Target, a transthyretin-like family protein from Panagrellus redivivus: MKLHVVLLVVAFQLVSADERKFYAIKGRIFCNGAVIPKFVFKTVEHDTFKDDVREYYAYQSTIDLEAFDDDGFFNFDLELELIIPFKCGSCQGAIVRNIGTNYQFDSLAAAQSNVYRFGDIELSKLCRYFFSY

Starting design, a 94-residue minibinder: MIKAKVPLGLDFEIYVDEKGRIFIVVEESKDEPVIFWNNDVSDDDMPYDFLYKLSKKEKPNTVKNLGNYEVVKVEEKEDEDGKYLEIVLEKKKQ

Backbone model:
């Protein structure tokens, strides 16, 4: 009876300690060549049972994120997405990017050496696919 | 009348959700979609439900389900940036 409790505690501690995945994301977005002072972006880690959704603010057109996920389950590094909602003039939409497992690491130092970079995106060029009334 | 403009040769899909929002998903590069929609929305009403389904690659795609909208015209056009499709959608009349 007491042995069951000890095994559960040890298993829990080991899983928590060894399951972190780190990632780094860099890039910029612009509207008609202009700097965007502030915008929202999100990361979503898809889990079979529950998504882990995190919200961030970016400033001066720049995403520069270092983060980790401490979900210690078998499919924990499977589905990481970056979502950048935007509005540029009358155009509104979202940029969606898959952050593959080749950008997810067991240490921050490794993530900092292998940054997911989406470059510079000019939203007005994307807005060629927009609605009008 | 709503007009969508899609450069010729790009893959795209049009969706309408349960709230009547129209989405165009365009994939300029593999696994790099950009999504556009026709509603002006607040941060509280952002279509994250649609975006999360798309990122899971769960296509809510019934090509036949445009909700209260119908395609009334598809026309190839050309401007200074090249050839494109103009897709005209109108709300169904009662």
């Amino acid at each position: 009876m007491k042995l069951h409790v000890v095994l559960l505690v040890v298993a829990f501690q080991l899983v928590s300690a060894d399951e972190r995945k780190f990632y780094a994301i860099k890039g910029r977005i612009f509207c008609n060549g202009a700097v965007i002072p502030k915008f929202v972006f999100k990361t979503v880690e898809h889990d079979t049972f529950k998504d882990d959704v995190r919200e961030y603010y970016a400033y001066q057109s720049t995403i520069d994120l270092e983060a980790f996920d401490d979900d210690g389950f078998f499919n924990f590094d499977l589905e990481l997405e970056l979502i950048i909602p935007f509005k540029c003039g009358s155009c509104q939409g979202a940029i969606v990017r898959n952050i593959g497992t080749n950008y997810q690491f067991d240490s921050l130092a490794a993530a900092q050496s292998n940054v997911y970079r989406f470059g510079d995106i000019e939203l007005s060029k994307l807005c060629r696919y927009f609605f009008s009334y | 009348m709503i007009k969508a403009k899609v450069p010729l040769g790009l893959d795209f899909e049009i969706y309408v959700d349960e709230k009547g929002r129209i989405f165009i998903v365009v994939e300029e590069s593999k696994d790099e979609p950009v999504i556009f929609w026709n509603n002006d929305v607040s941060d509280d009403d952002m279509p994250y439900d649609f975006l999360y389904k798309l990122s899971k690659k769960e296509k809510p795609n019934t090509v036949k389900n445009l909700g209260n909208y119908e395609v009334v015209k598809v026309e190839e056009k050309e401007d200074e940036d090249g050839k494109y499709l103009e897709i005209v959608l109108e709300k169904k009349k009662q």

The binder's fourth strand pairs with the target strand running from Gln92 to Val96. Its first and third strands meet the target's aromatic end, Tyr129 to Tyr133, while its helix rests against target Val44, Ile83 and Pro85. All structures and binding outcomes here come from computation, not experiment.

Problem: Does the F36W, K56H variant hold onto the target as well as the starting design?

Solution: No, it is predicted to hold on far less well. Binder Phe36, in the fourth strand, sits among target Phe86, Cys91, Leu126, Cys127 and Tyr129. Tryptophan keeps these neighbours, but binder Trp37 and Asn38 lose backbone hydrogen bonds, suggesting that the larger ring displaces the strand. His56, in the binder's helix, only grazes the target but may share the blame. Neither mutation is kept.

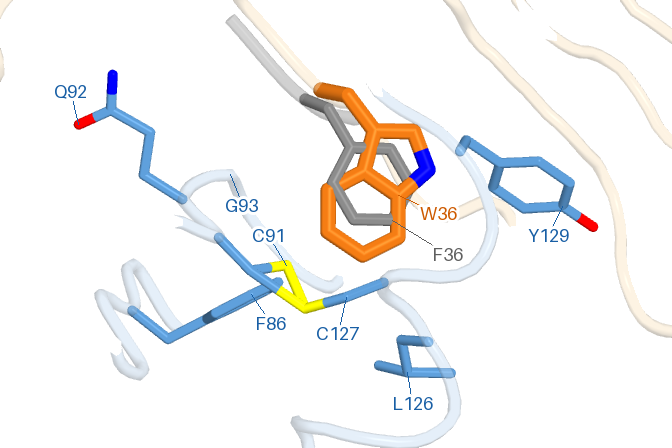
F36W beside target Phe86, Leu126 and Tyr129, with the old side chain gray, the new one orange and target residues blue. Dashes in these pictures mark polar contacts in a single prediction; the text counts only contacts that most of the models share.

Problem: Can you tell me whether binding gets worse or better with K3R, E28Q, N39D and K56Q?

Solution: Most likely neither, the prediction says. Binder positions 3 and 39 keep their hydrogen bonds to target Ser132 and Gln92, plausibly because these use the backbone. Binder Gln28 gives up Glu28's contact with target Tyr129, while binder Asp40 gains a bond to target Gln92. The starting design remains the working design.

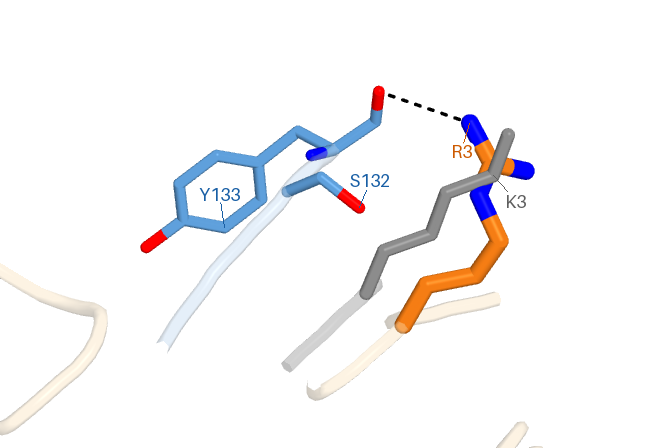
K3R beside target Ser132 and Tyr133.

Problem: I'm deciding whether to order the I35L, D81R variant. Does it bind better or worse than the working design?

Solution: Worse; predicted binding drops. Binder Leu35 preserves the strand pairing with target Ala94 but loses isoleucine's packing against target Val96. In a binder loop, Arg81 brings a positive charge close to target Arg128, which probably repels it. Either change could be responsible, and both are dropped.

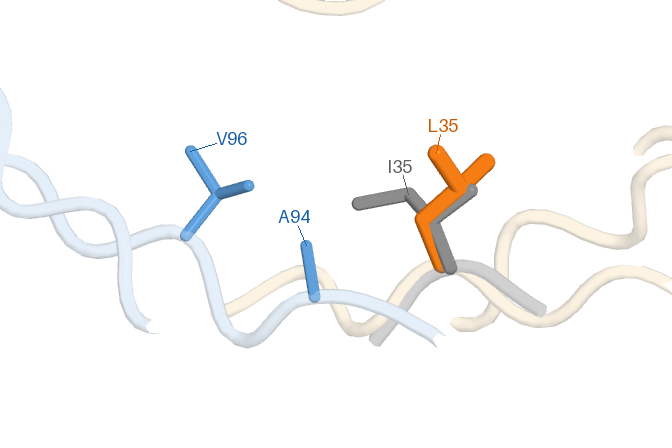
I35L beside target Ala94 and Val96.

Problem: Does the M1S, I2Q variant enhance binding?

Solution: No, modelled binding is essentially unaltered. At the start of the binder's first strand, Ile2 lies against target Phe131 and Tyr133, whereas polar Gln2 only brushes the target and Ser1 makes no lasting contact. This packing seems dispensable here, and the working design stays.

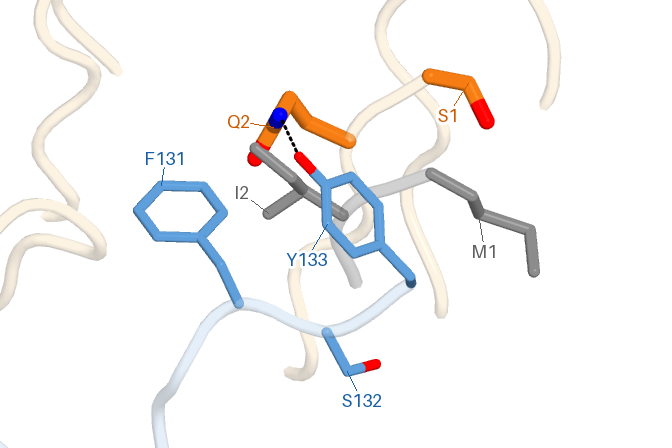
I2Q and M1S near target Phe131, Ser132 and Tyr133.

Problem: What is your best estimate: do K5L, I35Y, W37Q and D40K together strengthen, weaken or preserve binding?

Solution: They weaken it greatly, by this computed estimate, and are discarded. The variant cannot be placed reliably on the target, so its contacts are unknown. Previously, binder Ile35 and Trp37 covered the target strand, and binder Asp40 formed a salt bridge with target Lys87. Disturbing that packing while reversing a charge is a plausible cause.

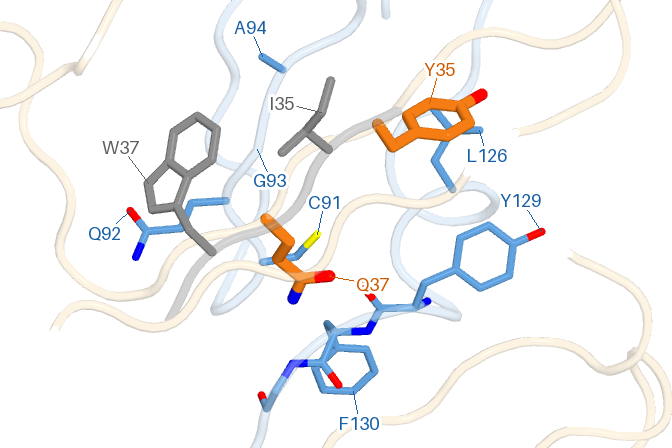
W37Q and I35Y, laid onto the earlier design's pose, near target Gln92, Gly93 and Ala94.

Problem: Does the P33F variant still hold onto the target as well as before?

Solution: Yes, and it is predicted to hold even better. Binder Phe33 keeps the backbone bonds to target Val96 and Arg97 without adding packing of its own. Nearby, binder Asp31 gains a backbone bond to target Asn98, and binder Glu28 a salt bridge to target Arg97. Removing proline may let the strand pairing extend. P33F enters the working design.

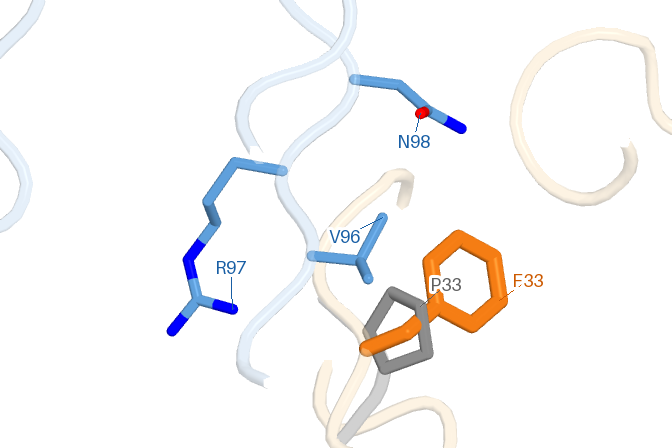
P33F beside target Val96, Arg97 and Asn98.

Problem: Does binding get worse or better with K5L and F33T?

Solution: Better, most likely, according to the prediction. Binder Thr33 retains the backbone bond to target Val96, and binder Glu32 gains a salt bridge to target Arg97. In the first strand, Leu5 still touches target Tyr129 and bonds to Phe130. Threonine's preference for strands may help, although this round cannot separate the mutations. Both are carried forward.

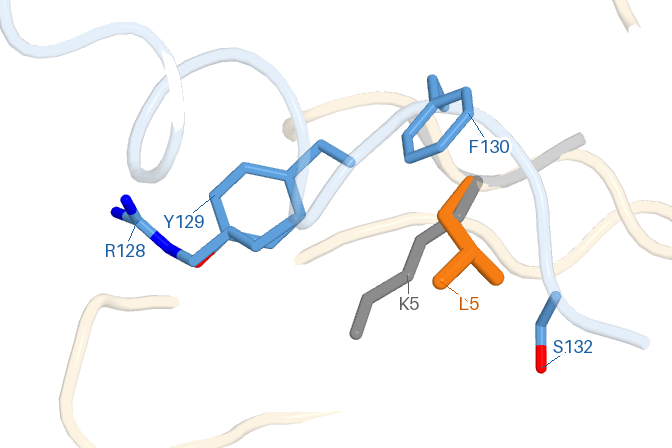
K5L near target Arg128, Tyr129 and Phe130.

Problem: Before I order the A4W, I24Q, N38W, K56Q variant, does it bind better or worse than the working design?

Solution: Far worse; computed binding drops sharply. In the binder's third strand, polar Gln24 loses Ile24's hydrophobic contact with target Phe131. Binder Gln56 forfeits the salt bridge that Lys56 now makes with target Glu81. Of the new tryptophans, Trp38 reaches target Phe130, while Trp4 hardly engages. No single cause is isolated, and nothing is kept.

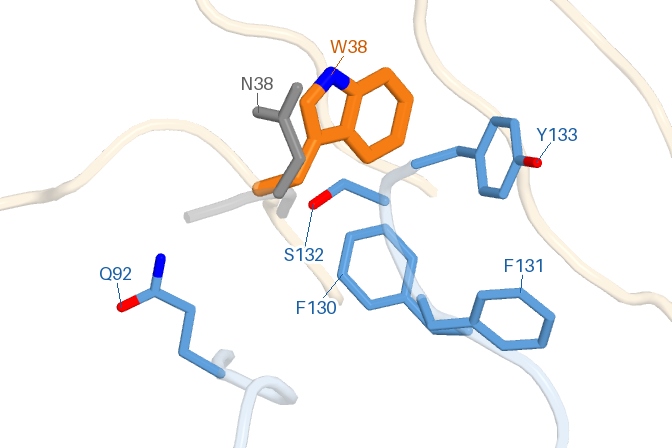
N38W near target Gln92, Phe130 and Phe131.

Problem: Does the K3F, I22A, E32Q, W37M variant enhance binding?

Solution: No, it reduces predicted binding and is set aside. Binder Met37 touches target Gln92 but lacks tryptophan's reach over Gly93 and Ala94. The small Ala22 loses target Phe131, Phe3 loses the backbone bond to target Ser132, and Gln32 trades a salt bridge with target Arg97 for a hydrogen bond. These losses may add up.

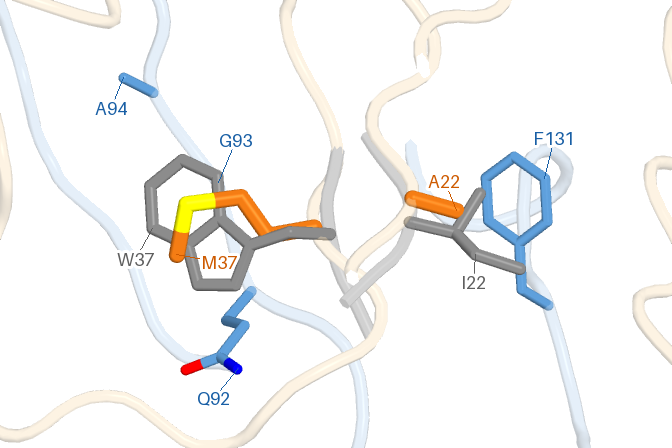
W37M and I22A with target Gln92, Gly93, Ala94 and Phe131.

Problem: Could you estimate whether W37Y with K56E strengthens, weakens or preserves binding?

Solution: It weakens binding, by this prediction. Binder Tyr37, though aromatic, also fails to cover target Gly93 and Ala94. Binder Glu56 cannot replace lysine's salt bridge to target Glu81, since both are negative. Either loss could matter, so Trp37 and Lys56 stay.

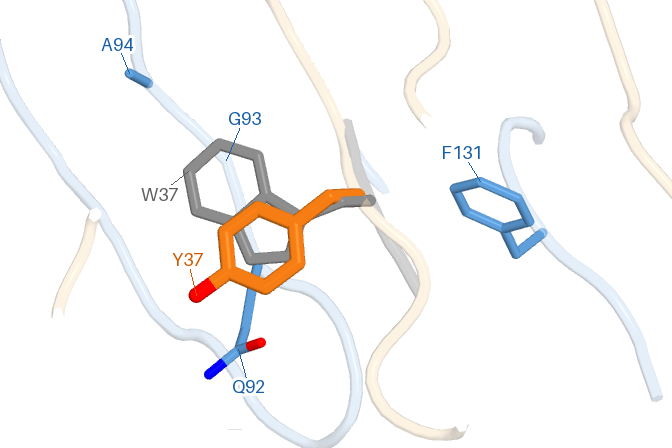
W37Y near target Gln92, Gly93 and Ala94.

Problem: Does the K3R, A4Q variant hold onto the target as well as before?

Solution: No, it is expected to hold on less well. The binder's first strand loses its backbone bond from position 3 to target Ser132, and binder Ile2, Ile22 and Ile24 all lose target Phe131. K3R appeared in an earlier neutral round, so suspicion leans toward the larger, polar Gln4, without proof. Neither is kept.

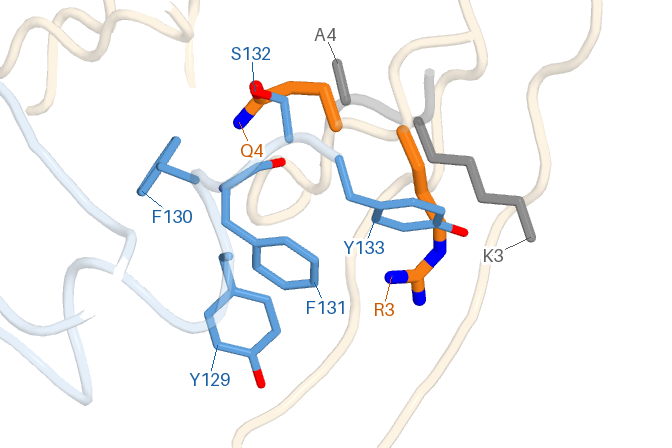
K3R and A4Q along target Tyr129 to Tyr133.

Problem: Can you tell me, please, whether binding gets worse or better with V6I, N38P, N39P and D43M?

Solution: Most likely better, as modelled. In the loop after the binder's fourth strand, Pro38 and Pro39 both make backbone hydrogen bonds to target Gln92, and Pro38 rests against target Phe130. Binder Met43 reaches target Pro85 and Phe86, where aspartate had no stable contact, while binder Ile6 stays off the interface. A stiffer loop and added hydrophobic packing may both contribute. All four mutations join the working design.

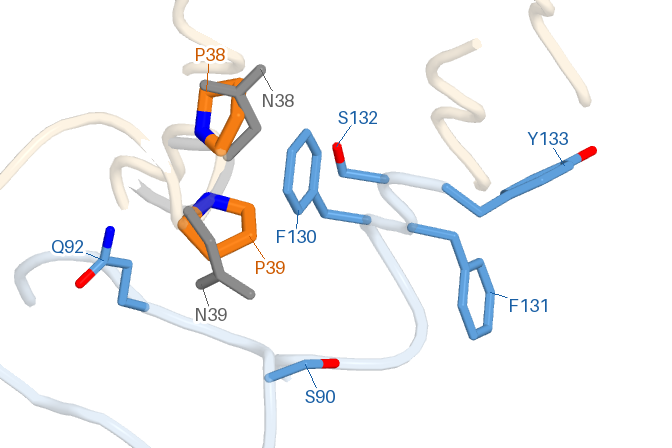
N38P and N39P near target Ser90, Gln92 and Phe130.

Problem: I'm considering ordering the E32K, V34F, D79Y, D81Y variant. Does it bind better or worse?

Solution: Much worse; predicted binding falls steeply. Binder Glu32 was paired with target Arg97, and binder Asp79 and Asp81 with target Arg128, and all these salt bridges vanish. Binder Phe34 also loses valine's contact with target Phe86. Lost charge pairing is a likely contributor, perhaps alongside crowding in the strand. The variant is dropped.

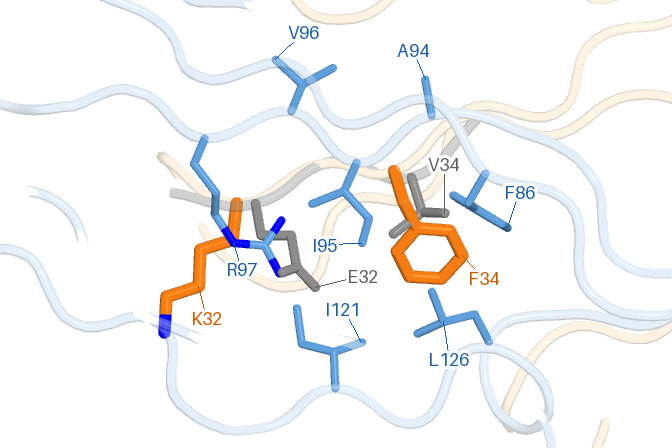
V34F and E32K near target Phe86, Ile95, Arg97 and Leu126.

Problem: Does D79E enhance binding to the target?

Solution: No, computed binding is about the same. The longer Glu79 only skims target Arg128, where Asp79 formed a salt bridge. The binder loop keeps its negative charge and Asp81, which may be enough. The working design retains Asp79.

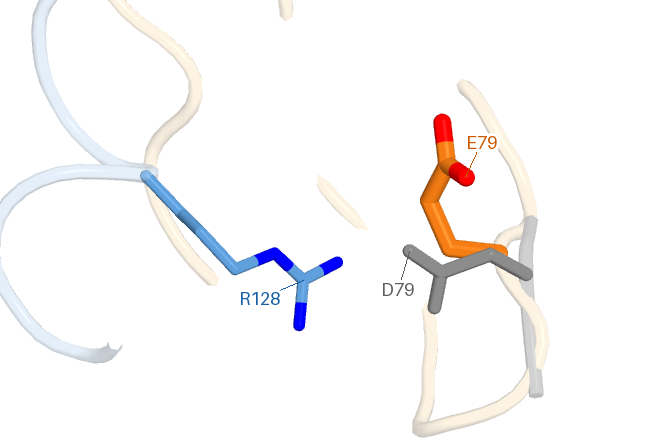
D79E near target Arg128.

Problem: By your best estimate, does D40T strengthen, weaken or preserve binding?

Solution: It weakens predicted binding. In this binder loop, both Asp40 and Thr40 make only glancing contact with target Gln92, so the contacts do not explain the result. Aspartate might support the loop's shape or supply a useful charge, and it stays.

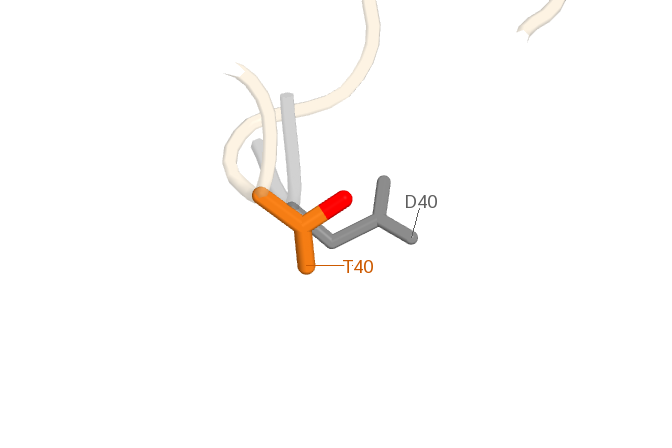
D40T, with no target residue close enough to be drawn.

Problem: Does the T33I, V41G variant still hold on as well as the working design?

Solution: No, its modelled hold is far weaker. Binder Ile33 keeps the backbone bond to target Val96, and binder Gly41 the one to target Gln92, leaving the drop unexplained by contacts. Glycine may loosen the loop, but an effect of isoleucine cannot be excluded. Neither is adopted.

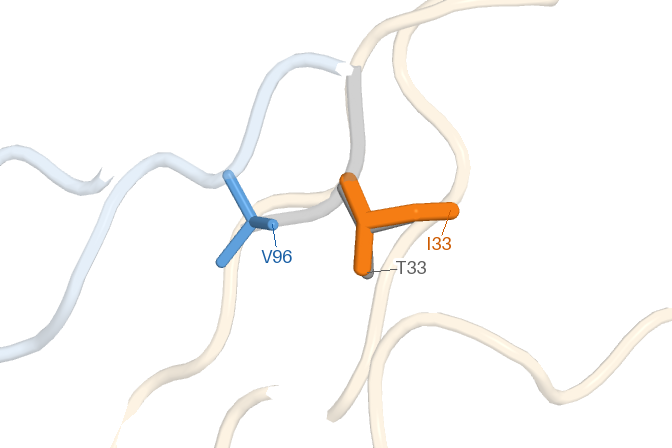
T33I beside target Val96.

Problem: Does binding get worse or better with L5F, T33I, P38N and Y52L?

Solution: Worse, most likely, on this prediction. Binder Phe5 and Asn38 keep their backbone bonds but lose packing against target Phe131 and Phe130, respectively. In the binder's helix, Leu52 finds target Val44 and Ile83 but lacks the hydroxyl that let tyrosine bond to target Glu79. Binder Ile33 pairs as before. The blame cannot be divided, and the working design stands.

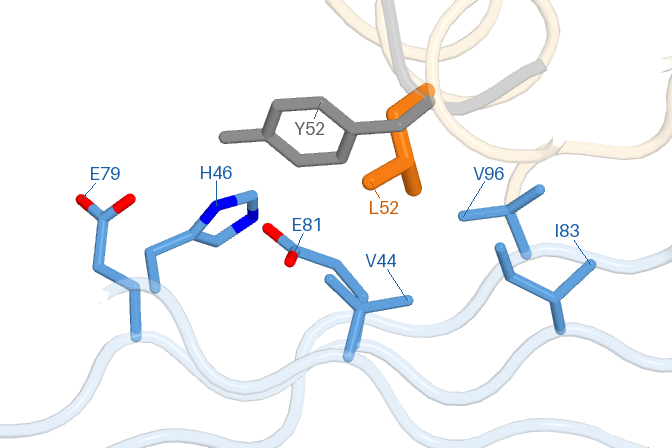
Y52L among target Val44, His46, Glu79, Glu81 and Ile83.

The best design overall carries K5L, V6I, P33T, N38P, N39P and D43M. It has a confidently modelled interface and is predicted to bind far better than the start.

Final design: MIKALIPLGLDFEIYVDEKGRIFIVVEESKDETVIFWPPDVSMDDMPYDFLYKLSKKEKPNTVKNLGNYEVVKVEEKEDEDGKYLEIVLEKKKQ

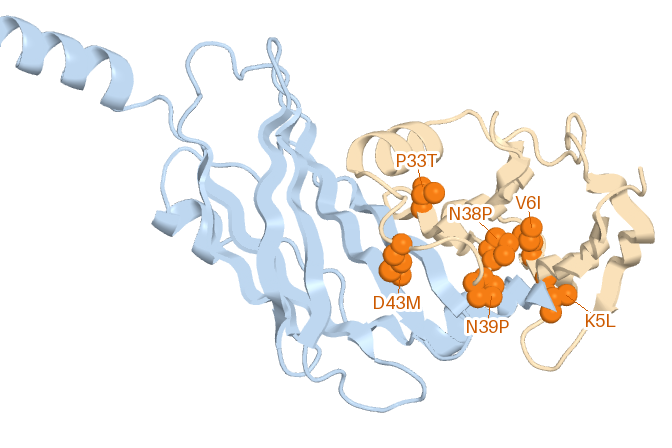
The whole final complex, with the target pale blue, the binder pale orange and side chains that differ from the start as orange spheres.

Against this target, the predictions favor a binder strand, positions 33 to 37, paired with target Gln92 to Val96. Along it they favor threonine or phenylalanine over proline at 33, branched hydrophobic residues at 34 and 35, phenylalanine in the hydrophobic patch at 36, and tryptophan's broad ring at 37. The following loop does best with Pro38, Pro39, Asp40, Val41 and Met43.

Around this core, they favor hydrophobic binder residues at 5 and 24 against the target's aromatic end, acidic ones at 32, 79 and 81 facing target Arg97 and Arg128, and binder Tyr52 and Lys56 facing target Glu79 and Glu81. They disfavor extra bulk at binder positions 4, 34 and 36, smaller side chains at 37, threonine at 40, isoleucine at 33 with glycine at 41, and positive charges opposite the target's arginines. Most of these preferences come from combined mutations, so they are firmer for the groups than for any one position.